An acidic protein surface poses an awkward chemical problem: its carboxylates are well solvated, and a binder that covers them has to make up for the water it displaces. The target here was a DMP19 C-terminal domain-containing protein from Propionibacteriaceae, annotated as a DNA mimic and rich in glutamate and aspartate. The binder was a nanobody, numbered sequentially along its chain rather than by an antibody scheme. All structures and effects on binding described here were computed, and none was observed in an experiment.

Target sequence: MSDIDKIWNRAASGDGGEQGDEALAALLLFHGTVMNGGLVNALEVLDEEQIASAVEGYRFFGFDDAAALIVETQVELEDDADPEELEESKDGEFFDLIDDDETVYEALERKLADDPAAFAPIG

Starting nanobody: QVQLQESGGGLVQAGGSLRLSCAVSGSFFRILLMDWYRQAPGKQRELVASLFSNGTTYYADSVKGRFTITRDNAKNTVYLQMNSLKPEDTAVYYCHALVRDPGGRYSFEFYWGQGTQVTVSS

Structure prediction before any mutation:
């Protein structure tokens, strides 16, 4: 199991504790929720703290456009935009930005190489 | 076009306090997110605190309980109250915002301020 796989699996279990570990955990929770039910659904089922942590997690890994999309969709829903109209368009936009787990995995590889101290030591 | 201007930085002894301000000016429809980042010499820029338009806040663990982000919507200004300062907090602090531009319904841009130095002496 590679160091990346260990960090990934650790974050999925809520372990690690450093800024990068927490960023990855928040991202994976949100991302998994989007993959299961779409972006609007993720914004409906996750609480405000989970959403905020996910936004910062996406930004930590260099996905600024995805983070911006999450925030703008949240604001549009607060402003009573039609969820049906948002659902179809926003899911398409999100998947155009991050289309699979490999994209996230590659970002983790780059971040680990650039800032290894952001992640707890691998035992 | 949006401009972010930080103020309130300076030199302070460990254990002391500072309050940073970030005034947002220019032409915009709405501010969606306001952040403080910091960058120490030789280090990567790191997120310190965020304030979402709905009032939700986020803090990095290293500052939780010591720093507080607030806003004055009438002045389009966000504040960072920094208490119990440590030498490790020494950095240039940057204001950062996600803004909806007036020219496009779907045009969102991130803007950076120029930074303000905070130095915490031991």
């Amino acid at each position: 199991m590679s160091d990346i796989d260990k960090i990934w699996n650790r974050a999925a279990s809520g372990d690690g504790g450093e800024q990068g570990d927490e960023a990855l955990a928040a991202l994976l929770l949100f991302h998994g929720t989007v993959m299961n039910g779409g972006l609007v659904n993720a914004l409906e089922v996750l609480d405000e703290e989970q959403i905020a942590s996910a936004v910062e997690g996406y930004r930590f890994f260099g996905f600024d456009d995805a983070a911006a999309l999450i925030v703008e969709t949240q604001v549009e829903l607060e402003d009573d935009a039609d969820p049906e109209e948002l659902e179809e368009s926003k899911d398409g936009e999100f998947f155009d930005l991050i289309d699979d787990d490999e994209t996230v995995y590659e970002a983790l590889e780059r971040k680990l190489a650039d800032d290894p101290a952001a992640f707890a030591p691998i035992g | 076009q949006v401009q972010l201007q930080e103020s309130g930085g300076g030199l302070v002894q460990a254990g002391g306090s500072l309050r940073l301000s970030c005034a947002v000016s220019g032409s915009f429809f709405r501010i969606l997110l306001m952040d403080w980042y910091r960058q120490a010499p030789g280090k990567q820029r790191e997120l310190v605190a965020s304030l979402f338009s709905n009032g939700t806040t986020y803090y990095a663990d290293s500052v939780k309980g010591r720093f507080t982000i607030t806003r004055d919507n009438a002045k389009n200004t966000v504040y960072l109250q920094m208490n119990s300062l440590k030498p490790e907090d020494t950095a240039v602090y940057y204001c950062h915002a996600l803004v909806r531009d007036p020219g496009g319904r779907y045009s969102f841009e991130f803007y950076w301020g120029q930074g303000t130095q905070v130095t915490v002496s031991s």

The starting design served as the current lead, although it could not be placed on the target with any confidence.

The first design carried T56S in CDR2, and it ranked lower than the starting nanobody. The mutation kept a hydroxyl and removed a methyl group. Neither version had a dependable binding mode, so no contact could account for the difference, and Thr56 stayed.

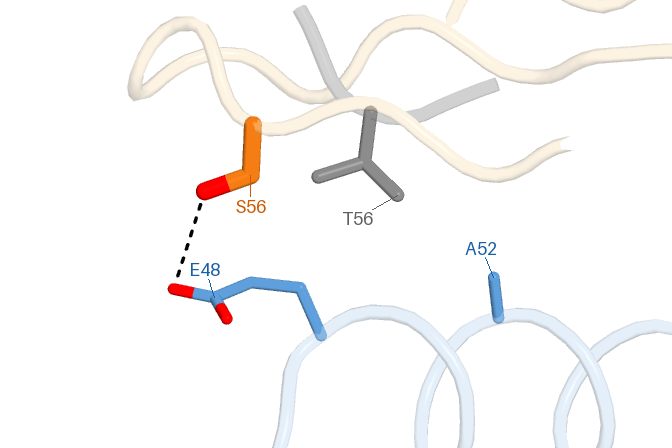
T56S is shown near target Glu48 and Ala52, with the old side chain in gray, the new one in orange and target residues in blue. The close-ups each come from a single predicted structure, whose polar contacts are dashed; only those that persist from model to model count as bonds in the text.

L33K, in CDR1, was predicted to diminish binding. A positive charge might have seemed a natural match for an acidic target, but the placement remained uncertain with lysine, as it had been with leucine. The model offered no structural explanation, and the current lead was unchanged.

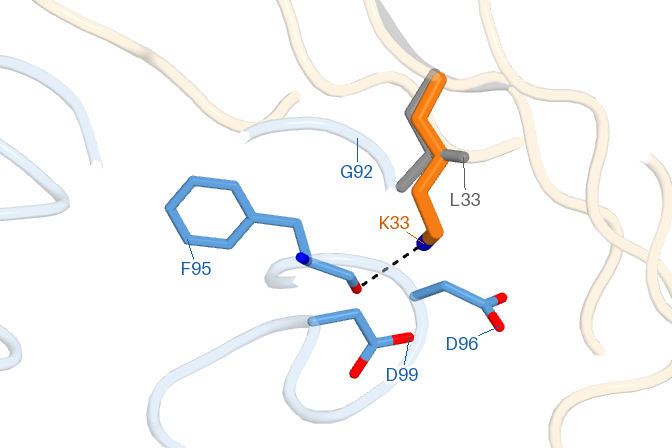
L33K is shown with the old binder laid onto the new pose, alongside target Gly92, Phe95, Asp96 and Asp99.

The next design combined L32P in CDR1 with S53N in CDR2 and was predicted to bind far more tightly. A well-defined complex now emerged on a largely helical face of the target. The binder's Pro32 rested against target Val71 and Val75, while its Asn53 only grazed target Glu78.

Proline offers a compact nonpolar ring and restricts the backbone, so it may have both covered the valines and steadied the loop. Neither mutation was tested alone, however, and the gain belonged to the pair. Both were carried forward in what became the current lead.

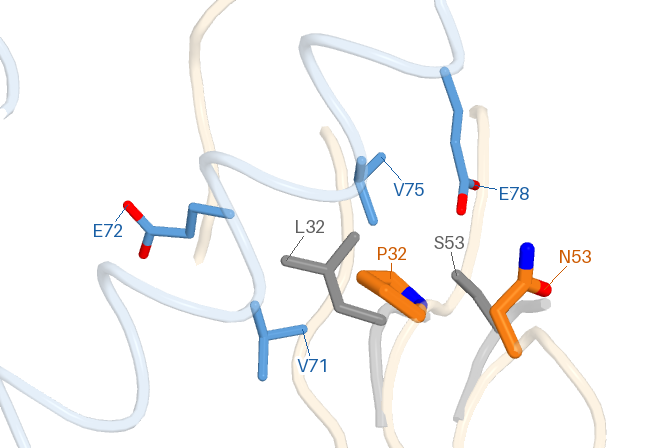
L32P and S53N are shown with target Val71, Glu72, Val75 and Glu78.

F108V, in CDR3, was predicted to destabilize the complex. The binder's Phe108 had lain across target Glu72, Val75 and Glu76, whereas the smaller valine met target Ala68 instead. New contacts appeared elsewhere, including a hydrogen bond from binder His96 to target Arg59, but binder Arg30 lost its salt bridge with target Glu78. A broad ring can cover both a valine and the methylene groups of neighboring glutamates, and Val108 was probably too short to do the same.

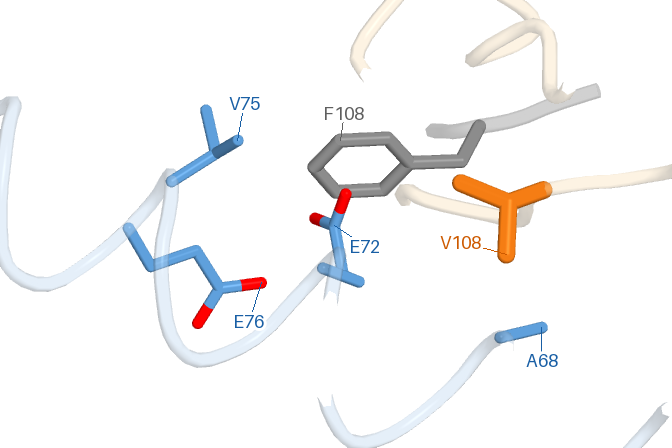
F108V is shown with target Ala68, Glu72, Val75 and Glu76.

With L98Y, also in CDR3, the nanobody ranked far lower than the current lead. Its Leu98 had made a nonpolar contact with target Val71, and the tyrosine variant could no longer be positioned reliably. One plausible reading was that this spot suited a modest aliphatic group and could not accommodate a longer, rigid side chain with a polar tip.

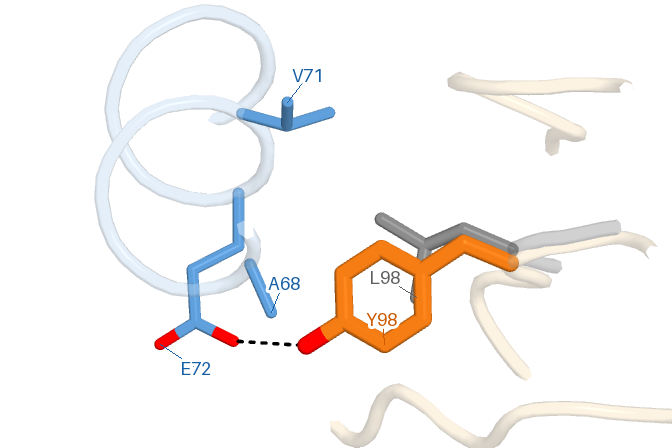
L98Y is shown with target Ala68, Val71 and Glu72.

D35E lengthened an acidic side chain in CDR1 by one methylene, and the result was expected to be a much weaker binder. The binder's Asp35 had formed a salt bridge with target Arg59. Glu35 kept that bridge but also brought its negative charge close to target Glu56. Among other rearrangements, binder Ser50 lost its hydrogen bond to target Arg59. The shorter aspartate apparently reached the arginine while keeping clear of the acid beside it.

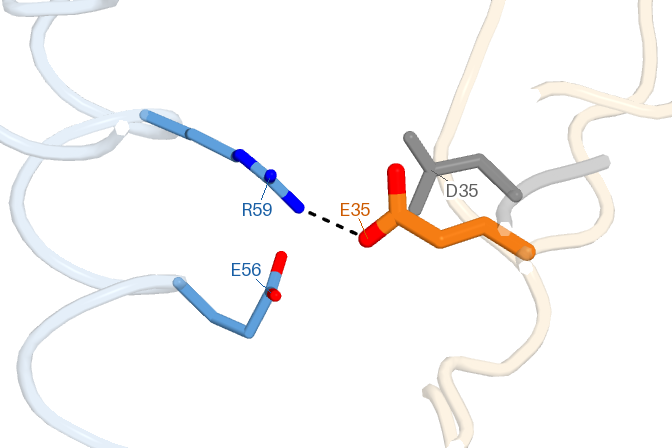
D35E is shown with target Glu56 and Arg59.

L98R was predicted to diminish binding sharply. As with tyrosine, replacing the leucine that touched target Val71 left no trustworthy model of the complex. The target's overall negative charge did not rescue an arginine here. Both substitutions put a larger, more polar group at a nonpolar contact, which suggested that the size and hydrophobicity of Leu98 mattered.

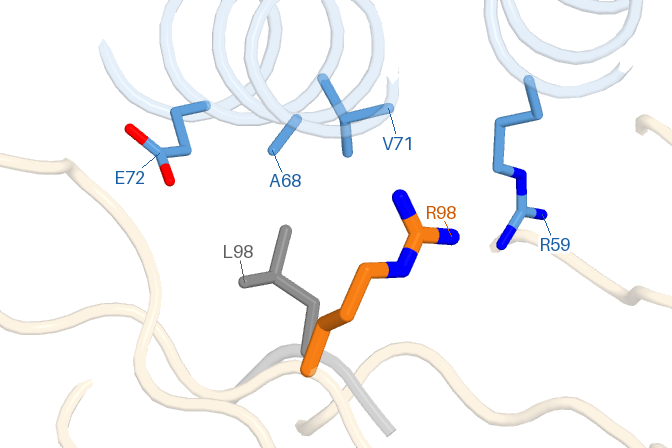
The L98R variant is laid onto the earlier design's pose, with target Arg59, Ala68, Val71 and Glu72.

The design carrying L33D in CDR1 ranked far lower. In the current lead, binder Leu33 also leaned against target Val71, and with aspartate the binding mode became uncertain. A carboxylate is costly to desolvate and gains little from a neighboring valine. Lysine had also ranked lower here, albeit in the starting design, consistent with a preference for a nonpolar residue over either charge.

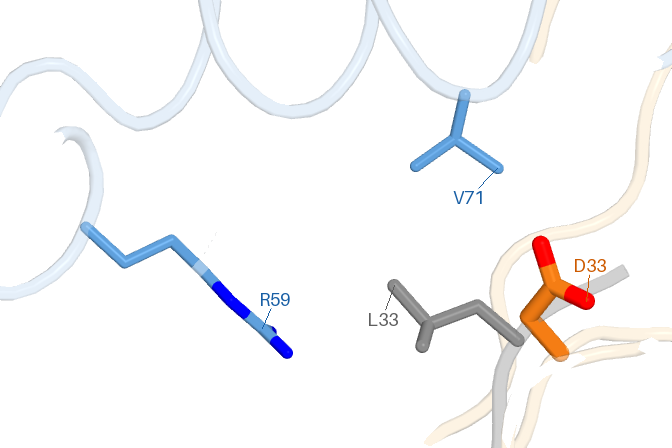
The L33D variant is laid onto the earlier design's pose, with target Arg59 and Val71.

S50R in CDR2 and F108Y in CDR3, made together, were predicted to destabilize the complex greatly. The binder's small Ser50 had hydrogen-bonded to target Glu56 and Arg59, whereas Arg50 only brushed target Glu48, Ala52, Val55, Glu56 and Val71. Tyr108 retained contact with target Val75 and Glu76 and added a hydrogen bond to Asp79, but no longer covered Glu72.

The nanobody also moved on the target, separating its Arg30 from target Val75 and Glu78, and its Leu33 from target Val71. Crowding by the long arginine could have caused this, but the two mutations could not be judged separately.

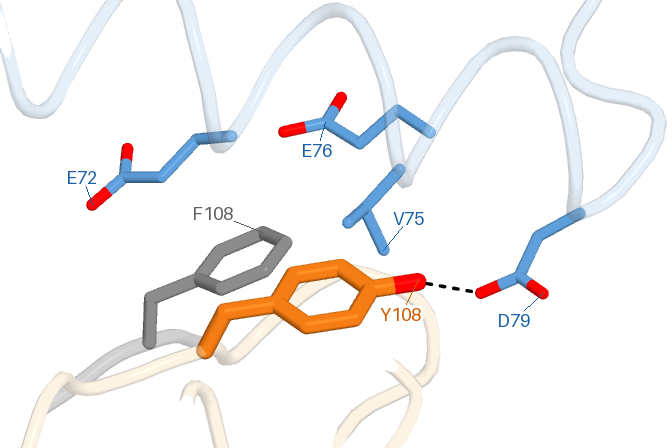
F108Y is shown with target Glu72, Val75, Glu76 and Asp79.

The F108N design was predicted to bind much more weakly. Asn108 formed a hydrogen bond to target Glu72 but gave up the ring's packing across Glu72, Val75 and Glu76. The binder settled in a different position, and its Arg30 again lost the salt bridge to target Glu78. Taken with the valine result, this suggested that broad nonpolar coverage was worth more here than an added polar contact.

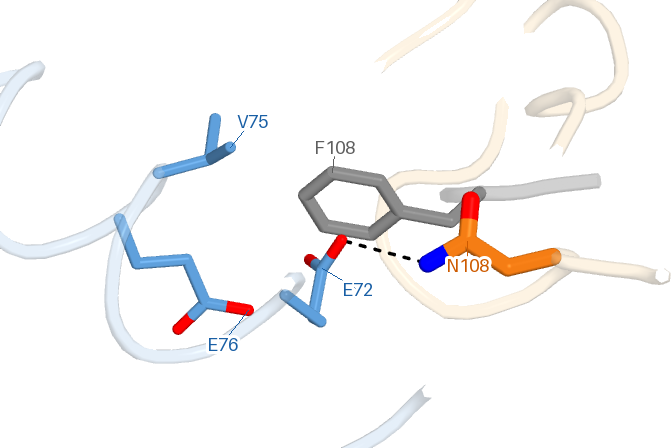
F108N is shown with target Glu72, Val75 and Glu76.

Adding a hydroxyl through F52Y in CDR2 gave a design that ranked lower. The binder's Phe52 had sat against target Ala52 and Val55. Tyr52 touched target Val55, Glu56 and Val71 and hydrogen-bonded to Glu56. Meanwhile, binder Ser50 lost its own bond to that glutamate, and binder Leu33 lost contact with target Val71. The tyrosine seemed to take over its neighbors' partners, and even the relief of a like-charge approach between binder Asp61 and target Glu22 did not compensate.

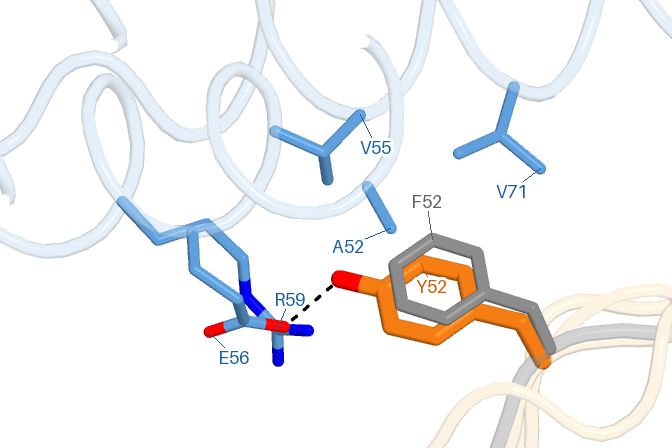
F52Y is shown with target Ala52, Val55, Glu56, Arg59 and Val71.

T56I, in CDR2, was predicted to boost binding. The binder's Thr56 had touched target Ala52, and isoleucine extended that contact to Glu48 and Glu49. Binder Phe52 also reached target Glu56, and binder Asp61 was no longer close to target Glu22.

Isoleucine keeps threonine's branching but replaces the hydroxyl with an ethyl group, which probably suited the alanine and the aliphatic stems of the glutamates. The earlier decline with serine fitted this trend, although it lacked a reliable structure. The Ile56 design became the current lead.

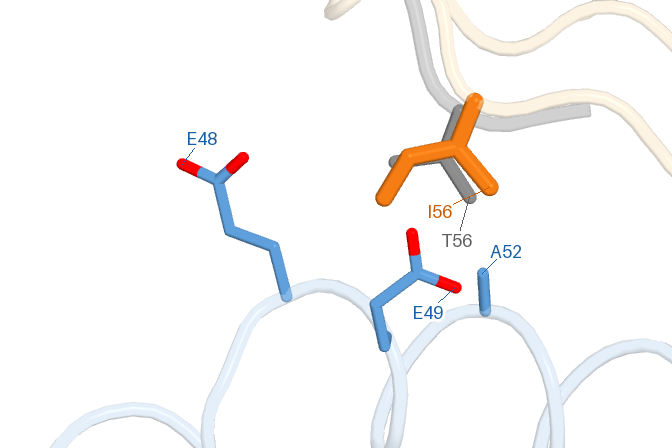
T56I is shown with target Glu48, Glu49 and Ala52.

R105H, in CDR3, left predicted binding essentially unchanged. The binder's Arg105 had rested against target Asp80 without forming a salt bridge, and histidine made no persistent contact with the target. The arginine's contact therefore appeared to contribute little. With nothing gained, the current lead kept Arg105.

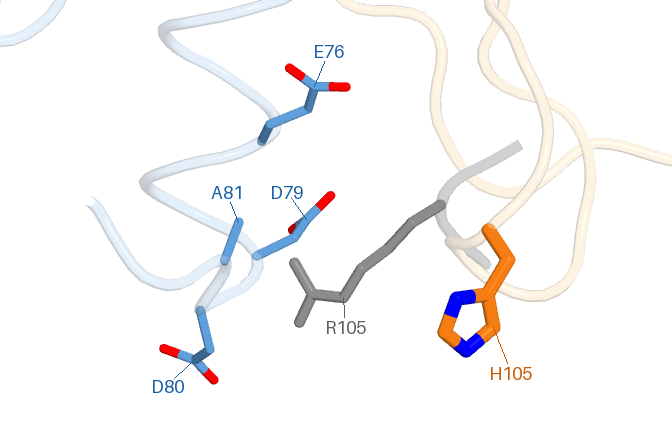
R105H is shown with target Glu76, Asp79, Asp80 and Ala81.

Pairing S50R with N54L, both in CDR2, produced a design expected to be a far weaker binder. In the current lead, Ser50 hydrogen-bonded to target Glu56 and Arg59, and Asn54 lightly touched target Glu48. The double mutant could not be placed with confidence. Both designs containing Arg50 had now ranked far lower, casting suspicion on a bulky cation near target Arg59, but each carried a second mutation that might have contributed.

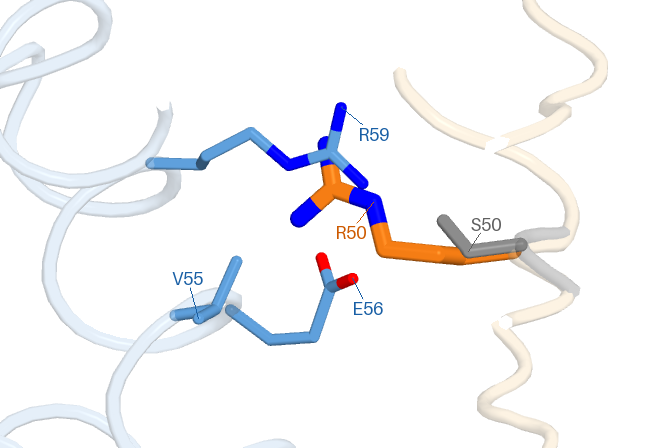
The variant carrying S50R is laid onto the earlier design's pose, with target Val55, Glu56 and Arg59.

Y58R, in CDR2, was predicted to stabilize the complex. The binder's Tyr58 had hydrogen-bonded to target Gln19 and lain against Glu56. Arg58 kept the Glu56 contact, formed a salt bridge with target Glu49, and donated hydrogen bonds to the Glu49 backbone and to target Ser53.

Binder Tyr37 lost a hydrogen bond to target Arg59, and binder Phe52 drew away from target Glu56. The new interactions apparently outweighed these losses, perhaps because the guanidinium found both an opposite charge and well-placed acceptors. Arg58 was carried forward.

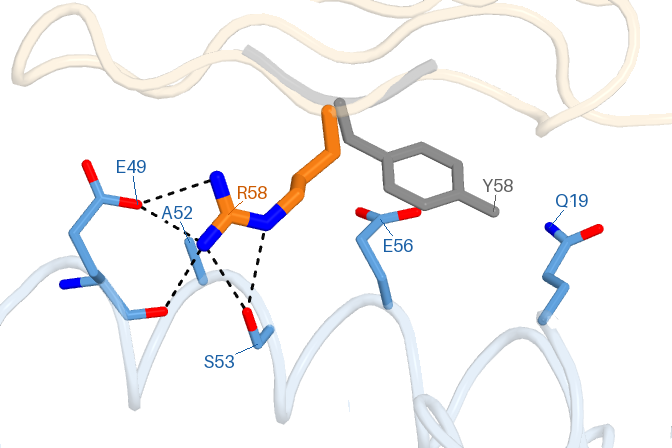
Y58R is shown with target Gln19, Glu49, Ala52, Ser53 and Glu56.

This design, carrying L32P, S53N, T56I and Y58R, was the best overall. It ranked far higher than the starting nanobody and had a confidently modelled interface.

Final nanobody: QVQLQESGGGLVQAGGSLRLSCAVSGSFFRIPLMDWYRQAPGKQRELVASLFNNGITRYADSVKGRFTITRDNAKNTVYLQMNSLKPEDTAVYYCHALVRDPGGRYSFEFYWGQGTQVTVSS

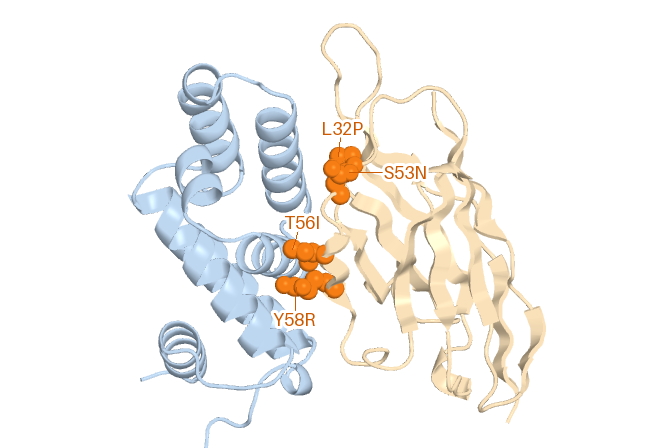
The whole final complex is shown with the target in pale blue, the binder in pale orange and the side chains that differ from the start as orange spheres.

For all the target's acidity, the predictions favored a binder that covered its exposed nonpolar patches. Binder Pro32, Leu33 and Leu98 supplied compact hydrophobic groups around target Val71, and Phe108 spread a ring over target Glu72, Val75 and Glu76, with Phe110 against target Ala68. In CDR2, Phe52 covered target Ala52 and Val55, while the branched Ile56 met target Glu48, Glu49 and Ala52.

Charged and polar groups were favored where they had specific partners. Binder Arg58 paired with target Glu49, and the short Asp35 with target Arg59, while the small Ser50 linked target Glu56 and Arg59. Binder Arg30 formed salt bridges with target Glu78 and Asp79, and Arg100 with Asp79, although neither arginine was tested by mutation. Binder Asp61 remained a possible liability, lying close to target Glu18.

The predictions disfavored charge at binder position 33, larger polar residues at 98, smaller side chains at 108, a longer acid at 35 and an added hydroxyl at 52. Arginine at 50 was also suspect, though never tested alone. New hydrogen bonds tended not to pay when they came at the expense of existing packing.